Side-chain replacements in a nanobody against a YlbF family regulator

The target was a YlbF family regulator from a Syntrophomonadaceae bacterium, possibly a single domain of the protein.

Target sequence: MSVFQKAKELALEIKQSQEYQEVRRTGQDVQNNEEARQIVEDIQNAQAQIEFFQNSGMPPSEEQIEEFNNIRLKMQGNSLIQAYLKAQDDYSQLMQQINQSISDEVNN

Starting nanobody, numbered sequentially along the chain: EVQLVESGGGLVQPGGSLRLSCAASGRISSYGAMGWYRQAPGKGRELVAGILLSTGNTGYADSVKGRFTISRDNAKNTLYLQMNSLRPEDTAVYYCAFVDFRSTVFGREYYVYWGQGTLVTVSS

All structures and binding outcomes described here were computed, and none was measured.

1. Relative to the starting design, S54E+G59L made the predicted interaction much weaker. Both positions lie in CDR2, where Ser54 had grazed target Gln49, and Gly59 target Phe53 and Met58. The variant could not be placed reliably on the target. Leucine may have crowded a space suited to glycine, but its effect could not be separated from that of the new charge.

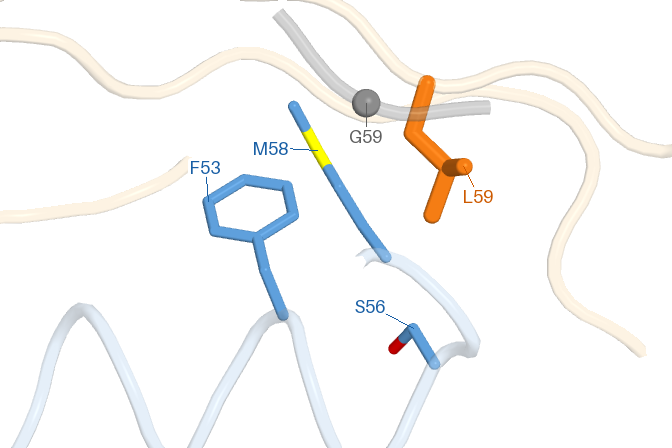
G59L beside target Phe53, Ser56 and Met58, with the old side chain in gray, the new in orange and target residues in blue. These views use one predicted model apiece and draw its polar contacts as dashes; the discussion ignores those that don't recur across predictions.

2. With F101L, modelled binding dropped sharply. Phe101 in CDR3 had rested against target Ala48 and Gln49, and leucine left no dependable binding arrangement. Since leucine is also hydrophobic, the site probably depended on the size or flat shape of the ring.

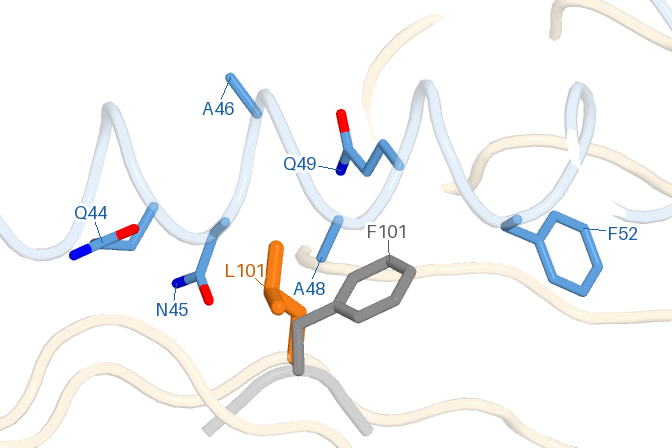
F101L superimposed on the earlier pose, near target Asn45, Ala48, Gln49 and Phe52.

3. R102L+T104Y+G107N was a large predicted regression. These CDR3 residues had made only light contact: Arg102 with target Asn45, Thr104 with target Val40, Glu41 and Gln44, and Gly107 with target Gln44. Such sparse contacts did not explain why the pose became uncertain, although losing a glycine can restrict how a loop turns.

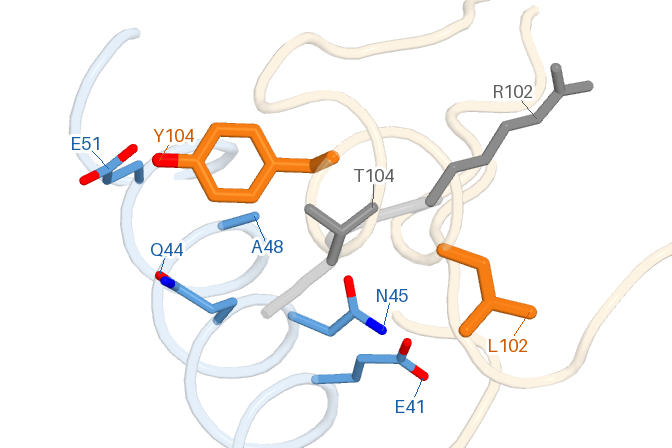
T104Y and R102L superimposed on the earlier pose, near target Glu41, Gln44 and Asn45.

4. The computed verdict on G50L+F101H+F106H was much worse binding. Gly50 in CDR2 had lain at the edge of target Phe52 and Phe53, while in CDR3 Phe101 met target Ala48 and Gln49 and Phe106 covered target Gly27. No reliable complex emerged. Histidine is smaller and more polar than phenylalanine and may have suited these surfaces poorly, though the added bulk at position 50 could also have contributed.

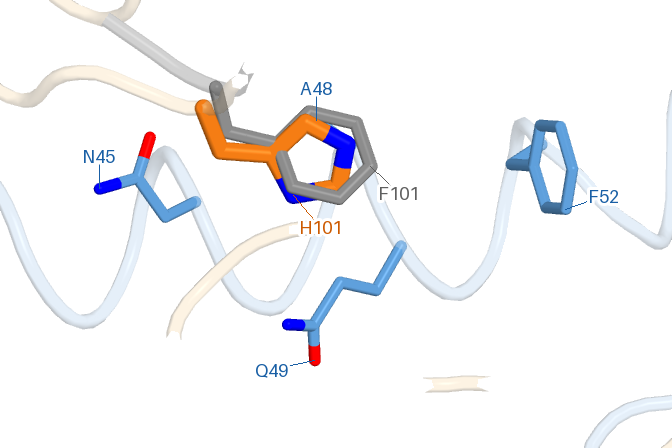
F101H superimposed on the earlier pose, near target Asn45, Ala48, Gln49 and Phe52.

5. L52F+S103R left the predicted interaction far weaker than that of the working design, still the starting sequence. Leu52 in CDR2 had fitted against target Gln49, Phe53 and Gln64. Ser103 in CDR3 had touched target Gln44 and hydrogen-bonded to target Asn45. Either larger side chain might have overfilled its site, and the model found no convincing placement.

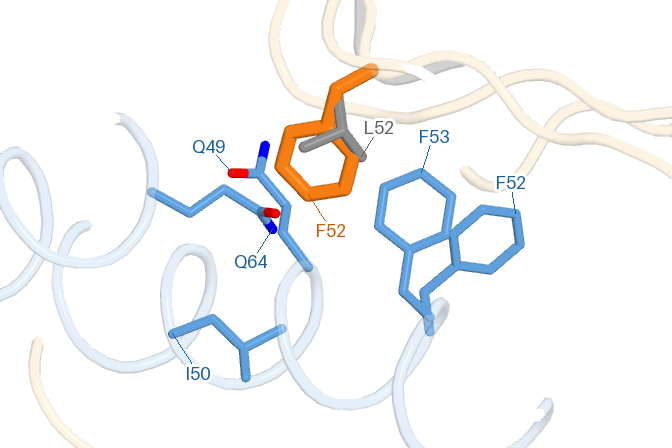
L52F superimposed on the earlier pose, near target Gln49, Phe52, Phe53 and Gln64.

6. With L52I+R102V, modelled binding rose, and this became the working design. Ile52 kept target Gln49 and Phe53 but exchanged target Gln64 for Phe52, suggesting that its earlier branch point suited the aromatic patch. Val102 lost the slight contact of Arg102 with target Asn45. Binder Ser103 now lay against Asn45 and bonded to its backbone in place of the earlier hydrogen bonds, and binder Tyr110 gained target Ala48. Neither replacement could be credited alone.

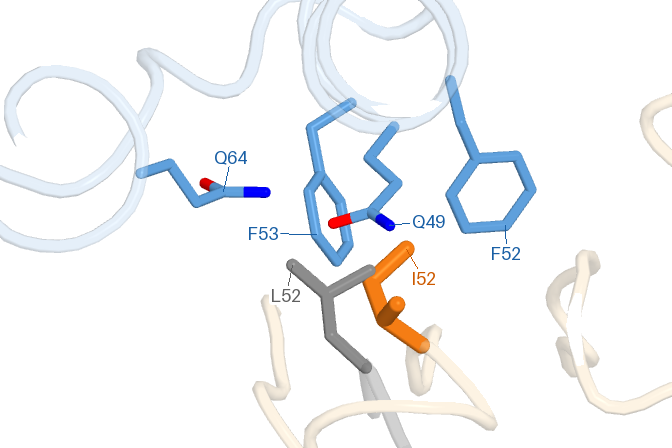
L52I beside target Gln49, Phe52, Phe53 and Gln64.

7. Y31L+I51L+G59S fell far behind the working design in the prediction. Tyr31 in CDR1 had leaned on target Asn45, Ile51 in CDR2 had skimmed target Phe52, and Gly59 had bordered target Phe53 and Met58. The variant had no trustworthy pose. Even serine may have been too much at position 59, but the accompanying replacements left this open.

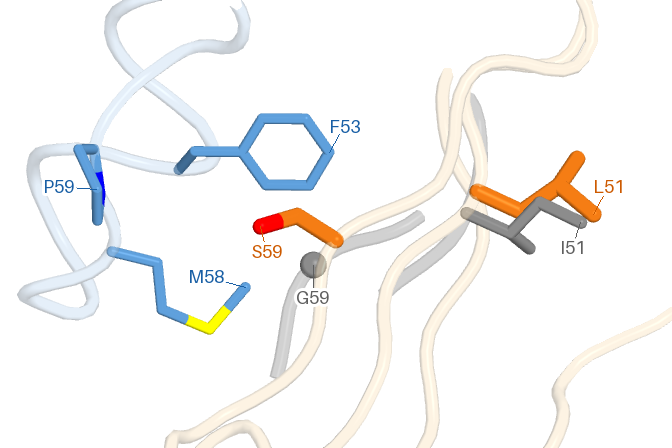
G59S and I51L near target Phe53, Met58 and Pro59.

8. Predicted binding worsened greatly with F106Y. Phe106 had lain against target Gly27 and Gln31, whereas tyrosine held no lasting contact. Binder Val105 also lost Gln31, and binder Ser103 traded its hold on target Asn45 for a hydrogen bond to target Gln44. The added hydroxyl, costly to bury without a partner, plausibly drew the ring off the helix.

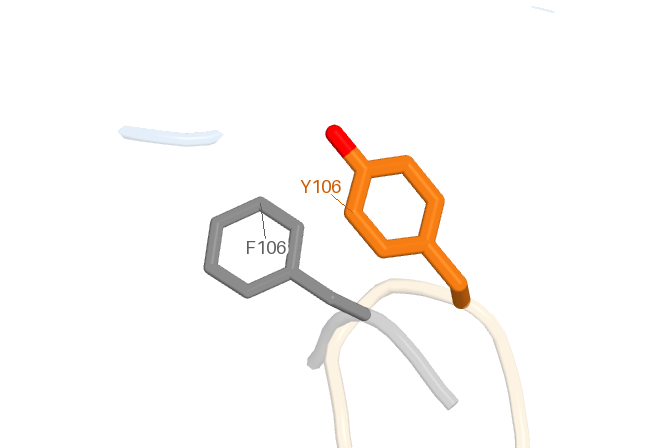
F106Y with the old binder superimposed on the new pose and no target residue near enough to draw.

9. Y110R made the computed interaction much weaker. Tyr110 in CDR3 had touched target Ala48 and hydrogen-bonded to target Glu51, while arginine made only a salt bridge to Glu51. Binder Thr104 and Gly107 gained backbone bonds to target Gln44 and Phe106 reached target Tyr84, but Ser103 lost target Asn45 and Val105 lost target Arg37. Binder Arg108 already paired with Glu51, so another positive charge may have offered little while disturbing the loop.

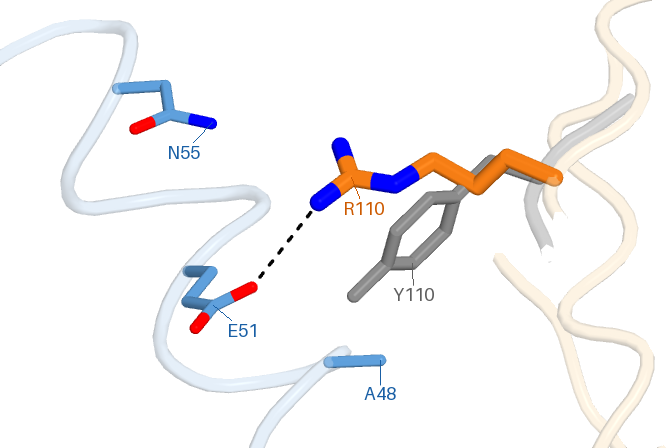
Y110R beside target Ala48, Glu51 and Asn55.

10. On introducing S54Y, modelled binding dropped steeply. In the working design Ser54 hydrogen-bonded to target Gln49, and with tyrosine the complex was no longer well defined. Tyrosine carries its hydroxyl much farther from the backbone, so the site probably needed a short polar side chain.

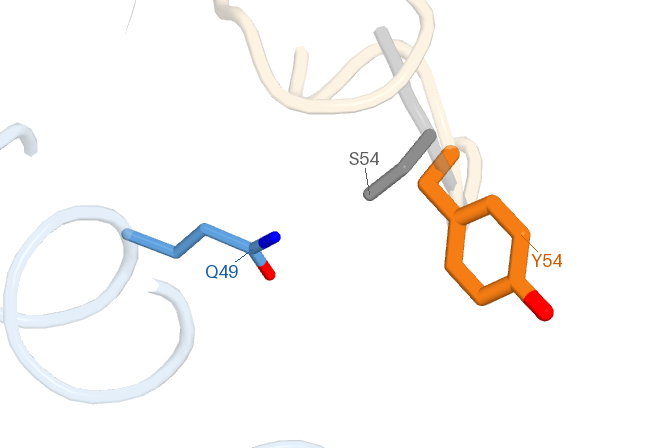
S54Y beside target Gln49.

11. G50L+T58S+G59F was a large computed regression. The original CDR2 residues all lightly bordered target Phe53, with Gly50 also near target Phe52 and Gly59 near target Met58. No credible pose remained. The glycines may have provided clearance for these target side chains, which leucine and phenylalanine would have taken away.

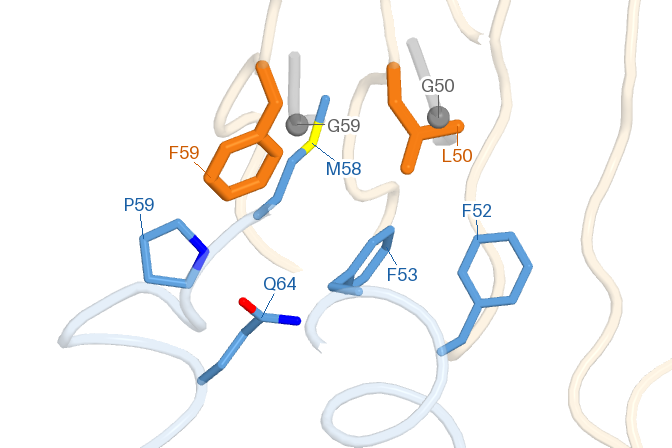
G59F and G50L near target Phe52, Phe53 and Met58.

12. For T58Y+G107H, the prediction was markedly worse binding. Tyr58 and His107 only brushed target Phe53 and Gln44 respectively, as their predecessors had. Binder Asn57 reached target Gln64 and Thr104 gained a backbone bond to Gln44, but Arg108 lost its bond to Gln44, and Ser103 kept only an altered hydrogen bond to target Asn45. These mixed changes did not clearly account for so large a decline.

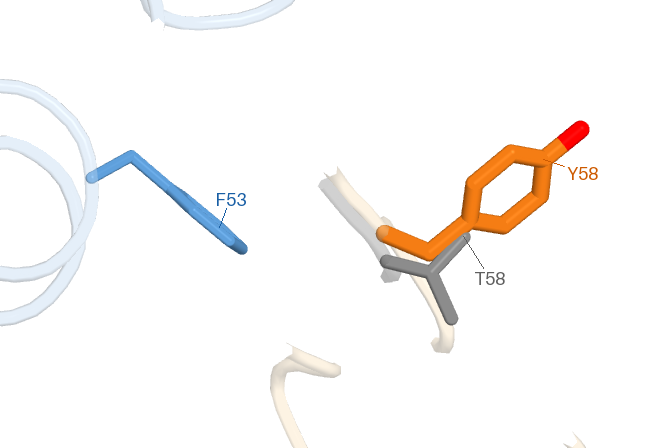
T58Y beside target Phe53.

13. Relative to the working design, Y31T+G59F+F106S greatly weakened the predicted interaction. It removed the rings that had met target Asn45 (Tyr31) and target Gly27 and Gln31 (Phe106), and added one beside target Phe53 and Met58. The binder's placement became uncertain, perhaps through lost surface coverage, crowding at position 59, or both.

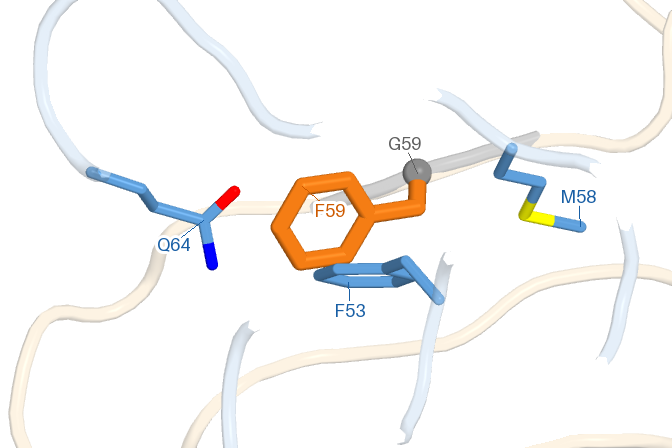
G59F superimposed on the earlier pose, near target Phe53, Met58 and Gln64.

14. With S54G+G59L+Y110K, modelled binding fell a long way. The design gave up the hydroxyls through which Ser54 bonded to target Gln49 and Tyr110 to target Glu51, and again enlarged Gly59. No dependable pose was found. Each position had featured in an earlier decline, so no single cause could be assigned.

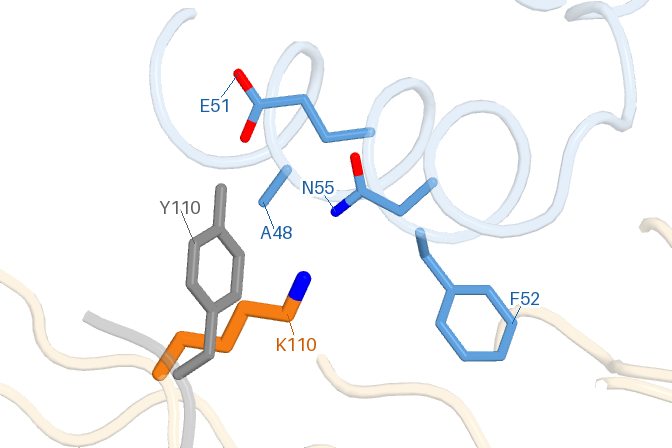
Y110K superimposed on the earlier pose, near target Ala48, Glu51 and Asn55.

15. A33L was a major predicted step back. Ala33 in CDR1 had sat against target Phe52. Leucine reached target Phe53 as well, but the binder shifted: Phe101 lost Phe52, and Ser103 lost target Gln44 and its bond to the target Asn45 backbone. The small methyl group apparently allowed a close approach that leucine obstructed.

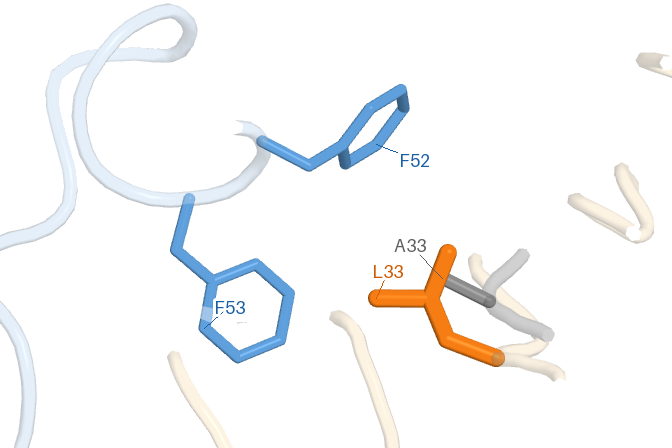
A33L beside target Phe52 and Phe53.

16. The computed verdict on T104Y+R108Y was substantially worse binding. Arg108 in CDR3 had contacted target Gln47 and Ala48, hydrogen-bonded to Gln44 and formed a salt bridge with Glu51. Tyr108 covered the same stretch but offered Glu51 only a neutral hydrogen bond. Tyr104 grazed Gln44 and lost target Val40 and Glu41. Binder Val105, Phe106 and Tyr110 gained contacts, while Ser103 lost target Gln44 and Asn45. The missing charge pair was a plausible cause, though it was not isolated.

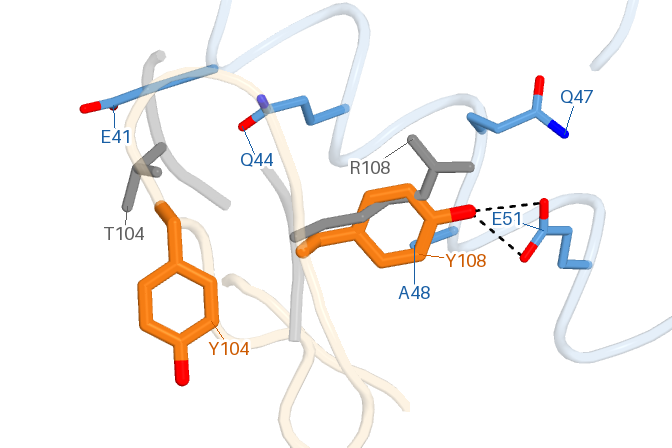
R108Y and T104Y near target Glu41, Gln44, Gln47, Ala48 and Glu51.

17. T58W+F101N made the predicted interaction far weaker, with no reliable pose. Thr58 had been peripheral to target Phe53, whereas Phe101 now spanned target Ala48, Gln49 and Phe52. Small, polar asparagine was unlikely to replace that ring, consistent with F101L, although tryptophan may have added its own cost.

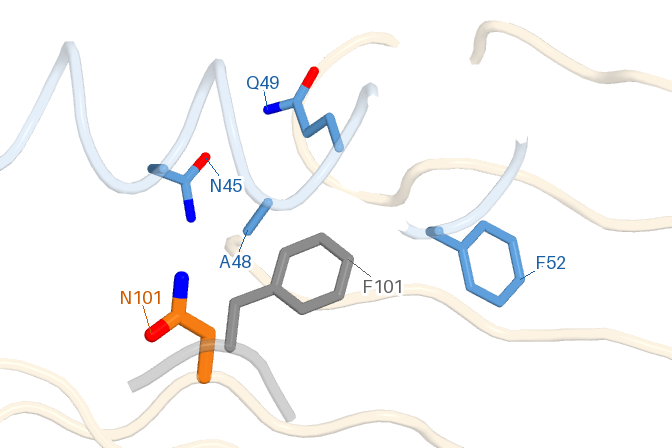
F101N superimposed on the earlier pose, near target Asn45, Ala48, Gln49 and Phe52.

18. With Y31K, modelled binding rose, and the replacement was carried forward. Tyr31 had rested on target Asn45, while Lys31 hydrogen-bonded to it through the binder backbone. Lysine also brought a positive charge near target Asp42, which may have helped, although no salt bridge was evident at this stage.

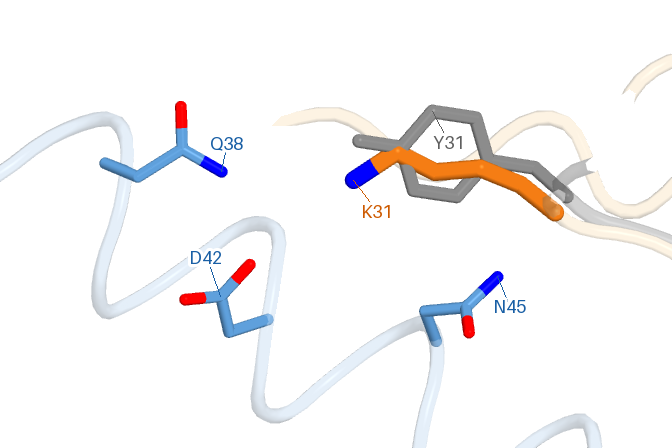
Y31K beside target Gln38, Asp42 and Asn45.

19. I28L+F106W+Y110D was a predicted improvement and was retained. Trp106 kept target Gly27 and exchanged target Gln31 for Arg24 and Gln28. Position 28 in CDR1 made no lasting contact before or after, and Asp110 gave up target Ala48 and Glu51. Binder Ser103 left target Asn45 and met Glu41, Thr104 gained a backbone bond to target Gln44, and Val105 exchanged target Val40 for Gly27. The broad indole probably suited the flat surface at Gly27, but its contribution was not isolated.

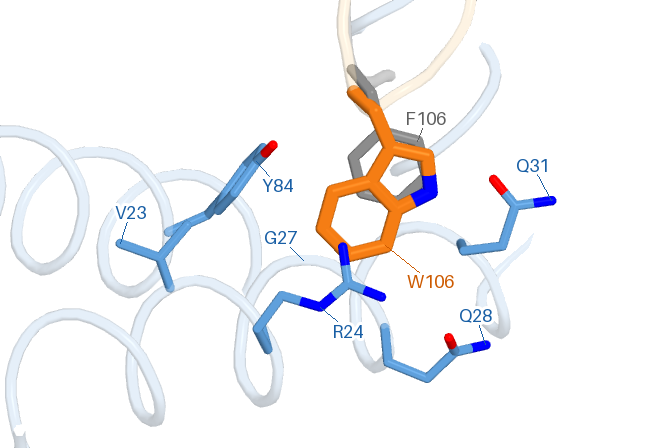
F106W beside target Arg24, Gly27, Gln28 and Gln31.

Design 19 was the best overall, with a confidently modelled interface and predicted binding far better than at the start. It carried I28L+Y31K+L52I+R102V+F106W+Y110D.

Final sequence: EVQLVESGGGLVQPGGSLRLSCAASGRLSSKGAMGWYRQAPGKGRELVAGIILSTGNTGYADSVKGRFTISRDNAKNTLYLQMNSLRPEDTAVYYCAFVDFVSTVWGREDYVYWGQGTLVTVSS

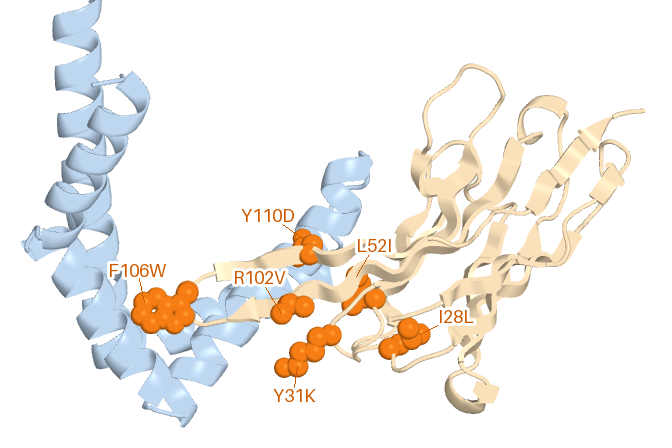
The final complex, with the target in pale blue, the binder in pale orange and the side chains that differ from the start as orange spheres.

The predictions favored close hydrophobic packing around target Phe52 and Phe53, supplied by a small Ala33, an aliphatic Ile52, Val99 and framework Leu47. They favored the ring of binder Phe101 across target Ala48, Gln49 and Phe52. At the tip of CDR3, Val105 sat among target Gly27, Val30, Gln31, Arg37 and Tyr84, and position 106 suited phenylalanine or tryptophan over Gly27.

The favored polar contacts were salt bridges from binder Arg108 to target Glu51 and from Lys31 to target Asp42, the latter seen in the final complex. Hydrogen bonds joined the short Ser54 to target Gln49, and the backbones of Lys31 and Thr104 to target Asn45 and Gln44 respectively. The contacts of binder Ser103 with Asn45 and of Tyr110 with Glu51 were dispensable in the final design.

Single replacements argued against leucine at binder positions 33 and 101, tyrosine at 54 and 106, and arginine at 110. Every design that replaced Gly50, Gly59 or Gly107 also fared much worse in prediction, though always alongside other changes, so keeping these glycines was the more cautious choice.